# A nanobody against a proline-bearing surface of thioredoxin

A proline at the start of a helix is the landmark of this site on thioredoxin from Iamiaceae. Its nonpolar ring follows a short loop and lies beside a second helix, with arginines nearby. The binder was a 125-residue nanobody, and residues are numbered sequentially along each chain, not by an antibody scheme.

Target sequence: MHTPTTAHPSVRVLDEASFDEVVAAPDLPVLVDFWATWCGPCAPMADVLEAFAAAEAGRVVVASVDIDAHPGLARRFEVMSAPTLLLFVDGRPEGRWVGARGPGRLREDLAPHLARG

Starting nanobody: EVQLVESGGGLVEAGGSLRLSCVASGLTFSFYDMAWFRQVPGQEREFVSHIWSDPGLTYYADSVKGRFTISRDNAKNAMYLQMNELKPDDTAVYYCAADEDDGGFITENSPGVFWGQGTQVTVSS

Predicted complex (target, then binder):
């Protein structure tokens, strides 16, 4: 039986209880999508992120946070609009991108952070 | 000058199929995200489907998901919409749209979007 963390084919949904544990995991960077249901571009962005997670399996963990369900997380990281992407490396925020982006731009933005020797 | 020219519209019975084409000129097609919108007179344009330039990921409105397929052929500077299981509610003028600036998703109000002139699709019962 595979572990649920890396065997999932898609984006991991986080809550306040799981957030710190997941982003602190040491093996891979963690890209977190802060999203909301009132956010029009968030639905197509979720599809972009599902494709990204599949393509980059083994090099990044992709996760999501509903900011209406977890406003404390949104406040903690000063997320003022959706979607906002934060990249965590060894539990520390290492990248921040505000607004939706297509799959090509997403790969370009993340490539410097996923290029490991 | 950028031009987008739609074709392939027509009259078809419910349950039938049509394939729309959008041929682009005056732009480097492989750099452009493309979309289909449709409009019934007196209503705002409605999003139908989107295809990103790289890696060709697609996205569909719920009302057409599973029935319509968007595709592109960069060598021919063309985008297509295969429309299957057509319903009278699919009757509209269909427009293609193109946008180079990757703001993630083309919307009716996106600045800098190029639009075609439209092709009529009429689905009879």
């Amino acid at each position: 039986m595979h572990t649920p963390t890396t065997a999932h084919p898609s984006v991991r949904v986080l809550d306040e209880a799981s957030f710190d544990e997941v982003v602190a995991a040491p093996d891979l960077p963690v890209l977190v999508d802060f999203w909301a249901t009132w956010c029009g571009p968030c639905a197509p962005m979720a599809d972009v992120l599902e494709a990204f997670a599949a393509a980059e399996a083994g090099r990044v963990v992709v996760a999501s946070v509903d900011i209406d369900a977890h406003p404390g997380l949104a406040r903690r990281f000063e997320v003022m609009s959706a979607p906002t992407l934060l990249l965590f490396v060894d539990g520390r925020p290492e990248g921040r991108w505000v607004g939706a982006r297509g799959p090509g731009r997403l790969r370009e933005d993340l490539a410097p952070h996923l290029a490991r020797g | 000058e950028v031009q987008l020219v739609e074709s392939g519209g027509g009259l078809v019975e419910a349950g039938g199929s049509l394939r729309l084409s959008c041929v682009a000129s005056g732009l480097t097609f492989s750099f452009y995200d493309m979309a289909w919108f449709r409009q019934v007179p007196g209503q705002e344009r409605e999003f139908v489907s989107h295809i990103w330039s790289d890696p060709g990921l697609t996205y569909y409105a719920d009302s057409v998901k599973g029935r319509f397929t968007i595709s592109r052929d960069n060598a021919k500077n063309a985008m297509y919409l295969q429309m299957n299981e057509l319903k009278p509610d699919d009757t509209a003028v269909y427009y293609c749209a193109a946008d180079e600036d990757d703001g993630g998703f083309i919307t009716e109000n996106s600045p800098g979007v190029f639009w075609g002139q439209g092709t009529q699709v009429t689905v009879s019962s």

All structures and binding effects described here were computed, not measured. Each candidate was made from the working design, the best so far, and compared with it.

The landmark, target Pro103, was initially touched by three residues of the binder's CDR2 loop: Trp52, Pro55 and Leu57. Binder Asp54 formed a salt bridge with target Arg107 and a backbone hydrogen bond with target Gly104. Binder Tyr59 lay along the neighbouring helix, where Phe105 of CDR3 also met target Pro44.

## The rim of the interface

Compared with the starting design, the Y32D variant was predicted to be about an equally good binder. Neither tyrosine nor aspartate at this CDR1 position made steady contact with the target, which probably explains why so different a side chain was tolerated. The mutation was not kept.

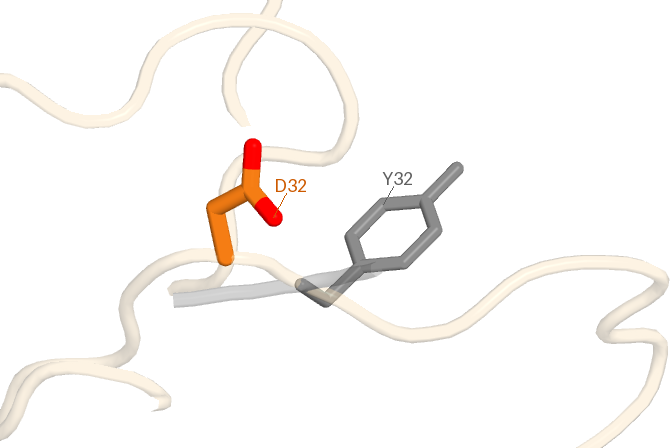
Y32D, with no target residue near enough to draw; close-ups show the old side chain in gray, the new in orange and target residues in blue. Each close-up shows one of several predicted models, with close polar atoms joined by dashes; a bond that most other predictions lack is treated as absent in the text.

The next candidate, P55S/D102E, appeared in the model to impair binding severely. Binder Pro55 had rested on target Pro103, while Asp102 in CDR3 only grazed target Arg105. The variant could not be placed reliably on the target. Serine may have cost both a nonpolar contact and loop stiffness, but the glutamate could also have been responsible.

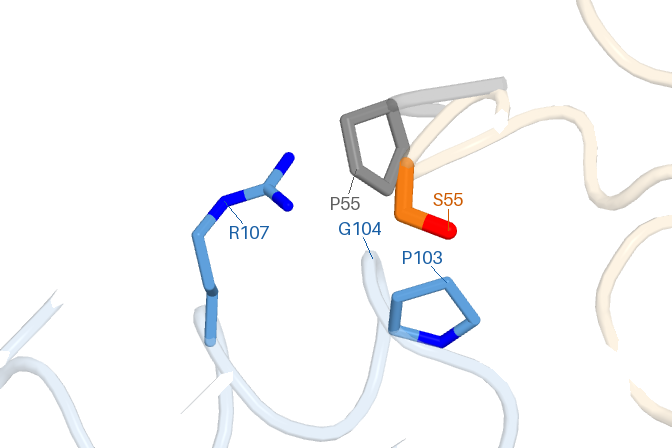
P55S laid onto the earlier pose, with target Pro103, Gly104 and Arg107.

The predicted affinity of F31S/D101E rose above that of the working design. Binder position 31 had no steady target contact before or after. Asp101 had none either, but Glu101 formed a hydrogen bond to the backbone of target Gly104. Glutamate reaches one carbon farther, and the exposed backbone amides at the start of a helix suit a carboxylate. That is a plausible explanation, although neither mutation was tested alone. Both were carried forward.

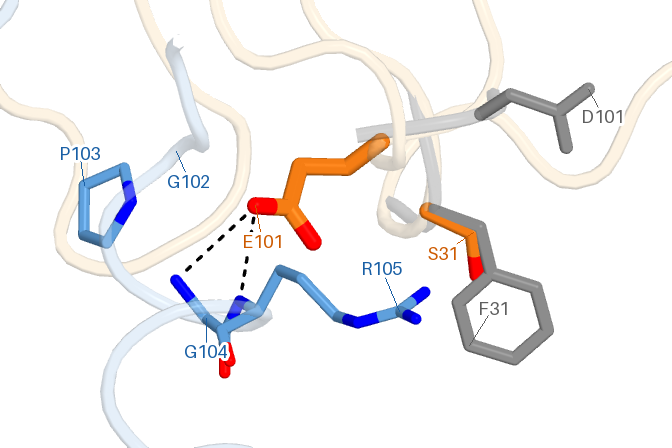
F31S/D101E, with the old binder laid onto the new pose near target Gly102, Pro103, Gly104 and Arg105.

## CDR2 and the two helices

With W52V/L57W, predicted binding went down sharply. Binder Trp52 had spanned target Pro44, Val48, Gly102 and Pro103, with Leu57 beside it on Val48 and Pro103. No dependable pose emerged for the variant. Moving the large ring to another position evidently did not preserve the fit: valine may have left a gap, the new tryptophan may have been crowded, or both.

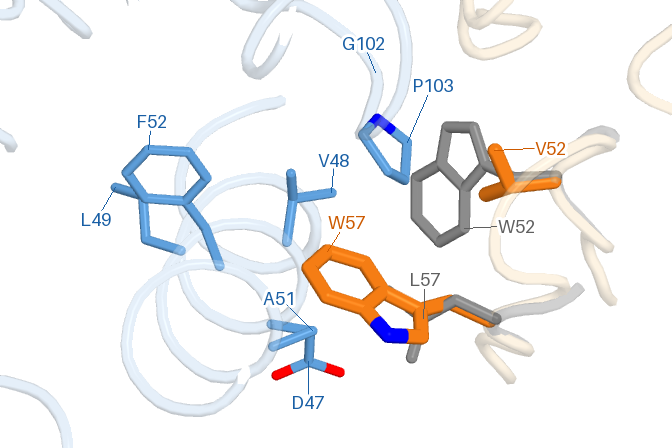
W52V/L57W laid onto the earlier pose, with target residues including Asp47, Val48, Gly102 and Pro103.

Given D54M/T58H, the nanobody was expected to bind far worse. Binder Asp54 had paired with target Arg107, whereas Thr58 had no steady partner. Uncharged methionine cannot form that salt bridge, which offers one explanation. The variant's placement was uncertain, however, and the histidine may have contributed.

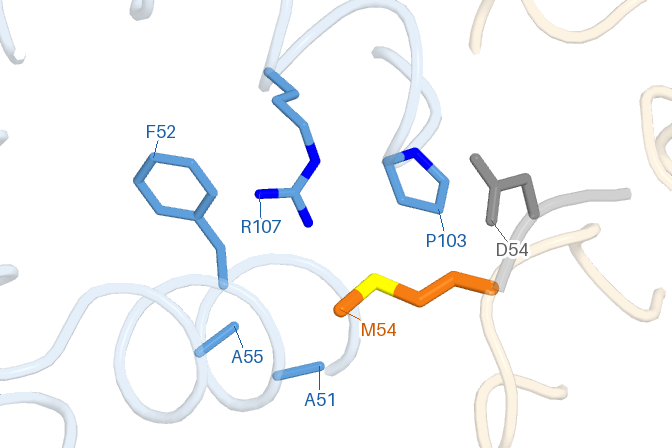
D54M, with target Ala51, Phe52, Ala55, Pro103 and Arg107.

The P55G/Y59D variant showed much poorer predicted binding. It removed the binder proline from target Pro103 and the tyrosine from target Ala43, Pro44 and Asp47, and the model found no convincing arrangement. Glycine probably loosened the loop, while aspartate would have put a negative charge near Asp47. Their separate effects remained unknown.

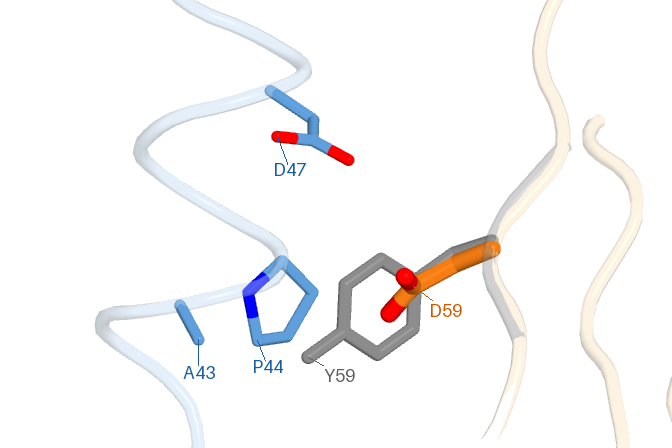
Y59D laid onto the earlier pose, with target Ala43, Pro44 and Asp47.

Against the working design, W52M/Y59V was probably a far weaker binder. Both binder aromatics had touched target Pro44, with Trp52 extending across to Pro103. The replacements were nonpolar, yet gave no trustworthy pose. This suggested that hydrophobicity alone was insufficient, since neither flexible methionine nor short valine offers a broad, flat face.

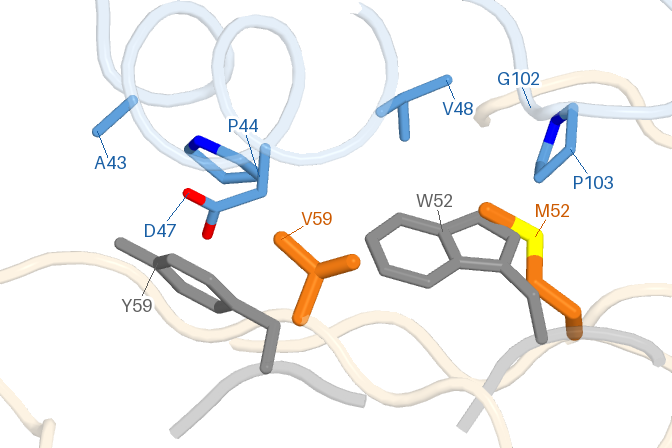
W52M/Y59V, with target Ala43, Pro44, Asp47, Val48, Gly102 and Pro103.

## Around the target loop

Modelled on its own, the binder mutation G104S appeared to weaken binding greatly. This CDR3 glycine had only brushed target Ala100, Arg101 and Gly102, and the serine variant had no reliable pose. Such light contacts do not explain so large a loss. The position may lack room for a side chain, or need a backbone shape that glycine adopts most easily.

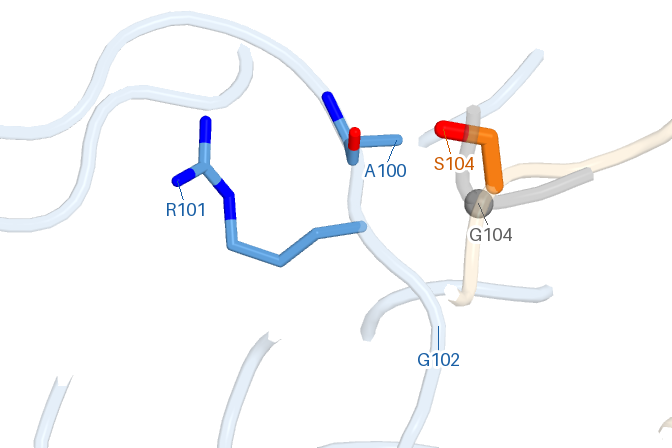
Binder G104S laid onto the earlier pose, with target Ala100, Arg101 and Gly102.

The computed affinity of W52R/Y59I sank far below that of the working design. The binder again lost both rings from the surface around target Pro44, and its position became uncertain. Arginine would bring charge to a largely nonpolar patch near target Arg101, and isoleucine would cover less helix than tyrosine. Either could have hurt.

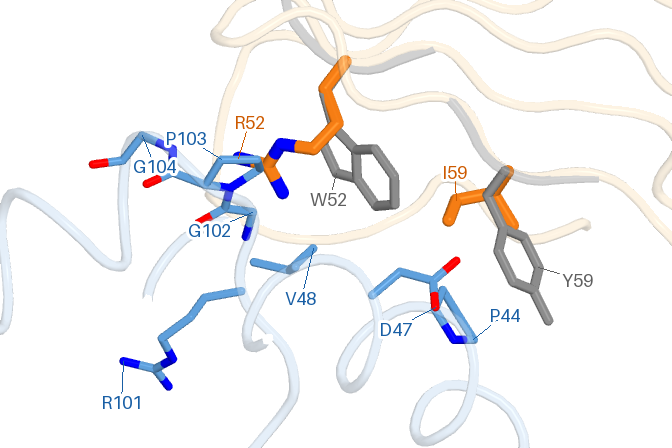
W52R/Y59I laid onto the earlier pose, with target residues including Pro44, Asp47, Val48, Arg101 and Pro103.

## The strand leaving CDR2 and its neighbours

When T58P was made, predicted binding went up. Neither threonine nor proline at this binder position touched the target steadily, but nearby contacts shifted. Binder Trp52 gained target Arg101 and lost Pro44, while Tyr59 lost target Asp47. Proline restricts the backbone, so it may have held the flanking Leu57 and Tyr59 in a more suitable arrangement. The mutation joined the working design.

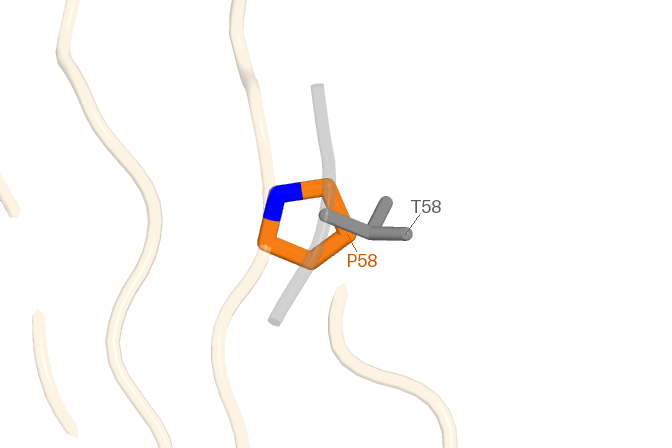
T58P, with no target residue close enough to be drawn.

With L57F, the nanobody was expected to bind about equally well. Binder Leu57 by then lay against target Asp47, Val48 and Pro103. Phenylalanine kept these contacts and added Ala51, while binder Trp52 picked up target Ala100. The position apparently had room for a ring, but the extra contact brought no clear benefit, and leucine stayed.

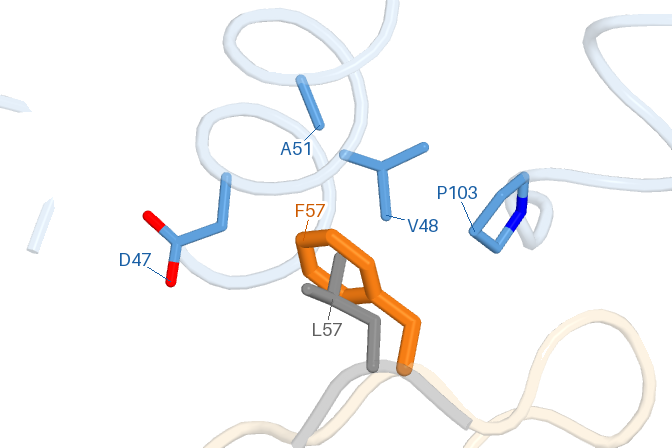
L57F, with target Asp47, Val48, Ala51 and Pro103.

The W52L variant showed drastically poorer binding in the prediction. Binder Trp52 had covered target Val48, Arg101, Gly102 and Pro103, and with leucine the model could not settle on a pose. This candidate isolated the tryptophan. Its wide double ring probably bridged helix and loop in a way leucine could not, consistent with the earlier losses involving valine, methionine and arginine.

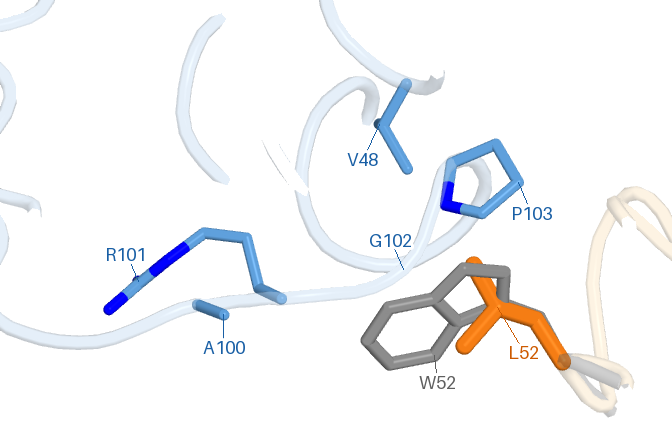
W52L laid onto the earlier pose, with target Val48, Ala100, Arg101, Gly102 and Pro103.

Relative to the working design, Y59L/D102E was predicted to be a much weaker binder. Binder Tyr59 had lain on target Ala43 and Pro44, and Asp102 had only skimmed target Arg105. The new contacts could not be assigned with confidence. Every replacement of Tyr59 accompanied a large loss, which suggested that its ring mattered, but each came with a second mutation.

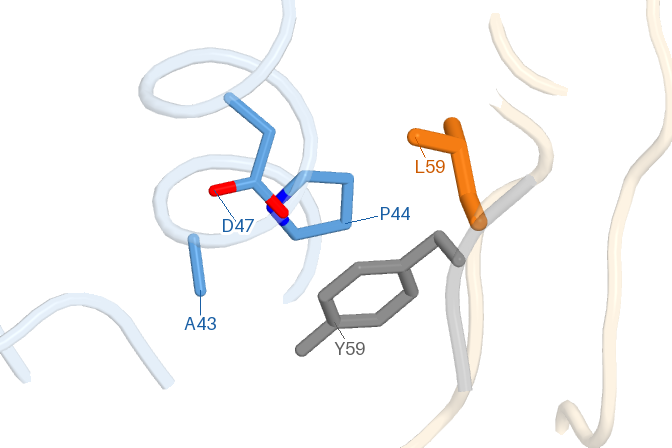
Y59L, with target Ala43, Pro44 and Asp47.

## Both sides of the Pro103 patch

The binder mutations D102E/G104D appeared to impair modelled binding heavily. Here a pose was retained: Glu102 still grazed target Arg105, and Asp104 made a backbone-to-backbone hydrogen bond with target Ala100, which glycine had scarcely touched. Binder Tyr59 also regained target Asp47. These contacts do not account for the loss. A need for glycine would fit both this result and G104S, but D102E was also present in three poor candidates and was never tested alone.

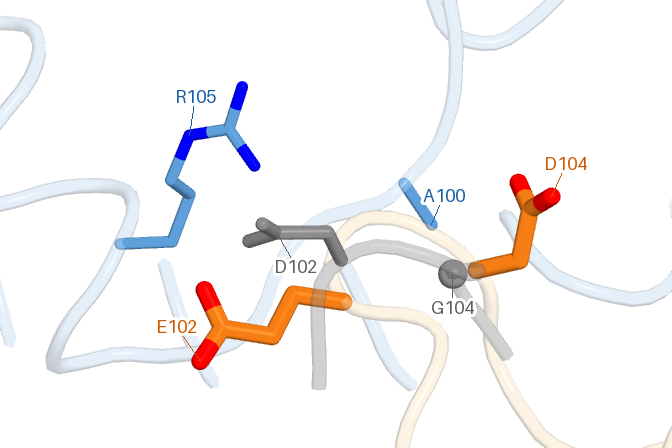
Binder D102E/G104D, with target Ala100 and Arg105.

The expected affinity of W52L/L57V fell far below that of the working design. Both mutations shrank binder side chains that had shared target Val48 and Pro103, and no credible pose resulted. Since W52L alone had caused a large predicted loss, this candidate said little about valine at position 57.

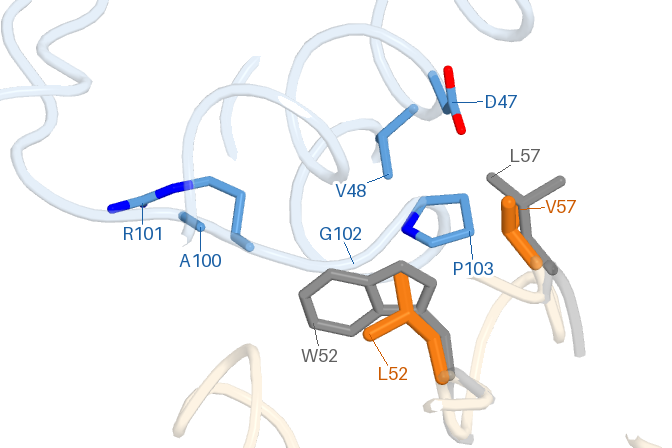
W52L/L57V laid onto the earlier pose, with target residues including Asp47, Val48, Arg101 and Pro103.

## The complete interface

The best design carried F31S/T58P/D101E and was predicted to bind far better than the starting nanobody, with moderate confidence in its modelled interface.

Final nanobody: EVQLVESGGGLVEAGGSLRLSCVASGLTFSSYDMAWFRQVPGQEREFVSHIWSDPGLPYYADSVKGRFTISRDNAKNAMYLQMNELKPDDTAVYYCAADEEDGGFITENSPGVFWGQGTQVTVSS

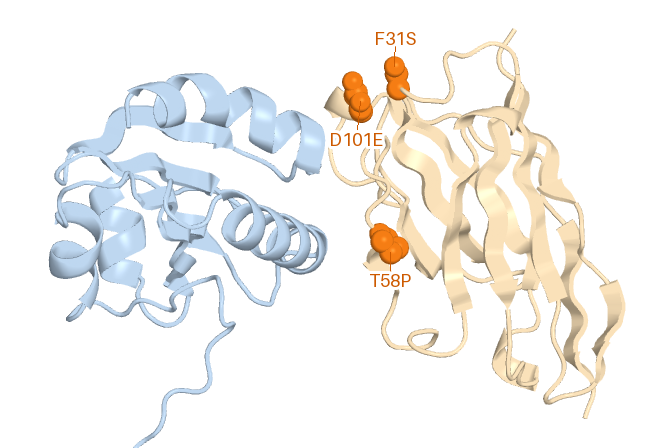
The final complex, with the target in pale blue, the binder in pale orange and the side chains that differ from the start as orange spheres.

The predictions favor broad, mostly nonpolar coverage of target Pro103, Val48 and Pro44. The clearest requirement is binder Trp52, spanning target Val48 and Arg101 through Pro103. Beside it, position 57 accepts leucine or phenylalanine. Binder Pro55 on target Pro103 and Tyr59 on target Ala43 and Pro44 look worth keeping, though the evidence comes from paired mutations. Binder Phe105, on target Pro41 and Pro44, completes the interface but was never varied.

Around this core, the predictions favor proline at binder position 58, glycine at 104, and the Ser31/Glu101 pair. Keeping Asp54 and Asp102 is the cautious choice, although neither they nor Glu101 made a steady contact in the final model. They argue against shrinking or charging the interface aromatics, loosening CDR2, or adding a side chain at binder position 104. Extra contacts alone did not ensure better predicted binding.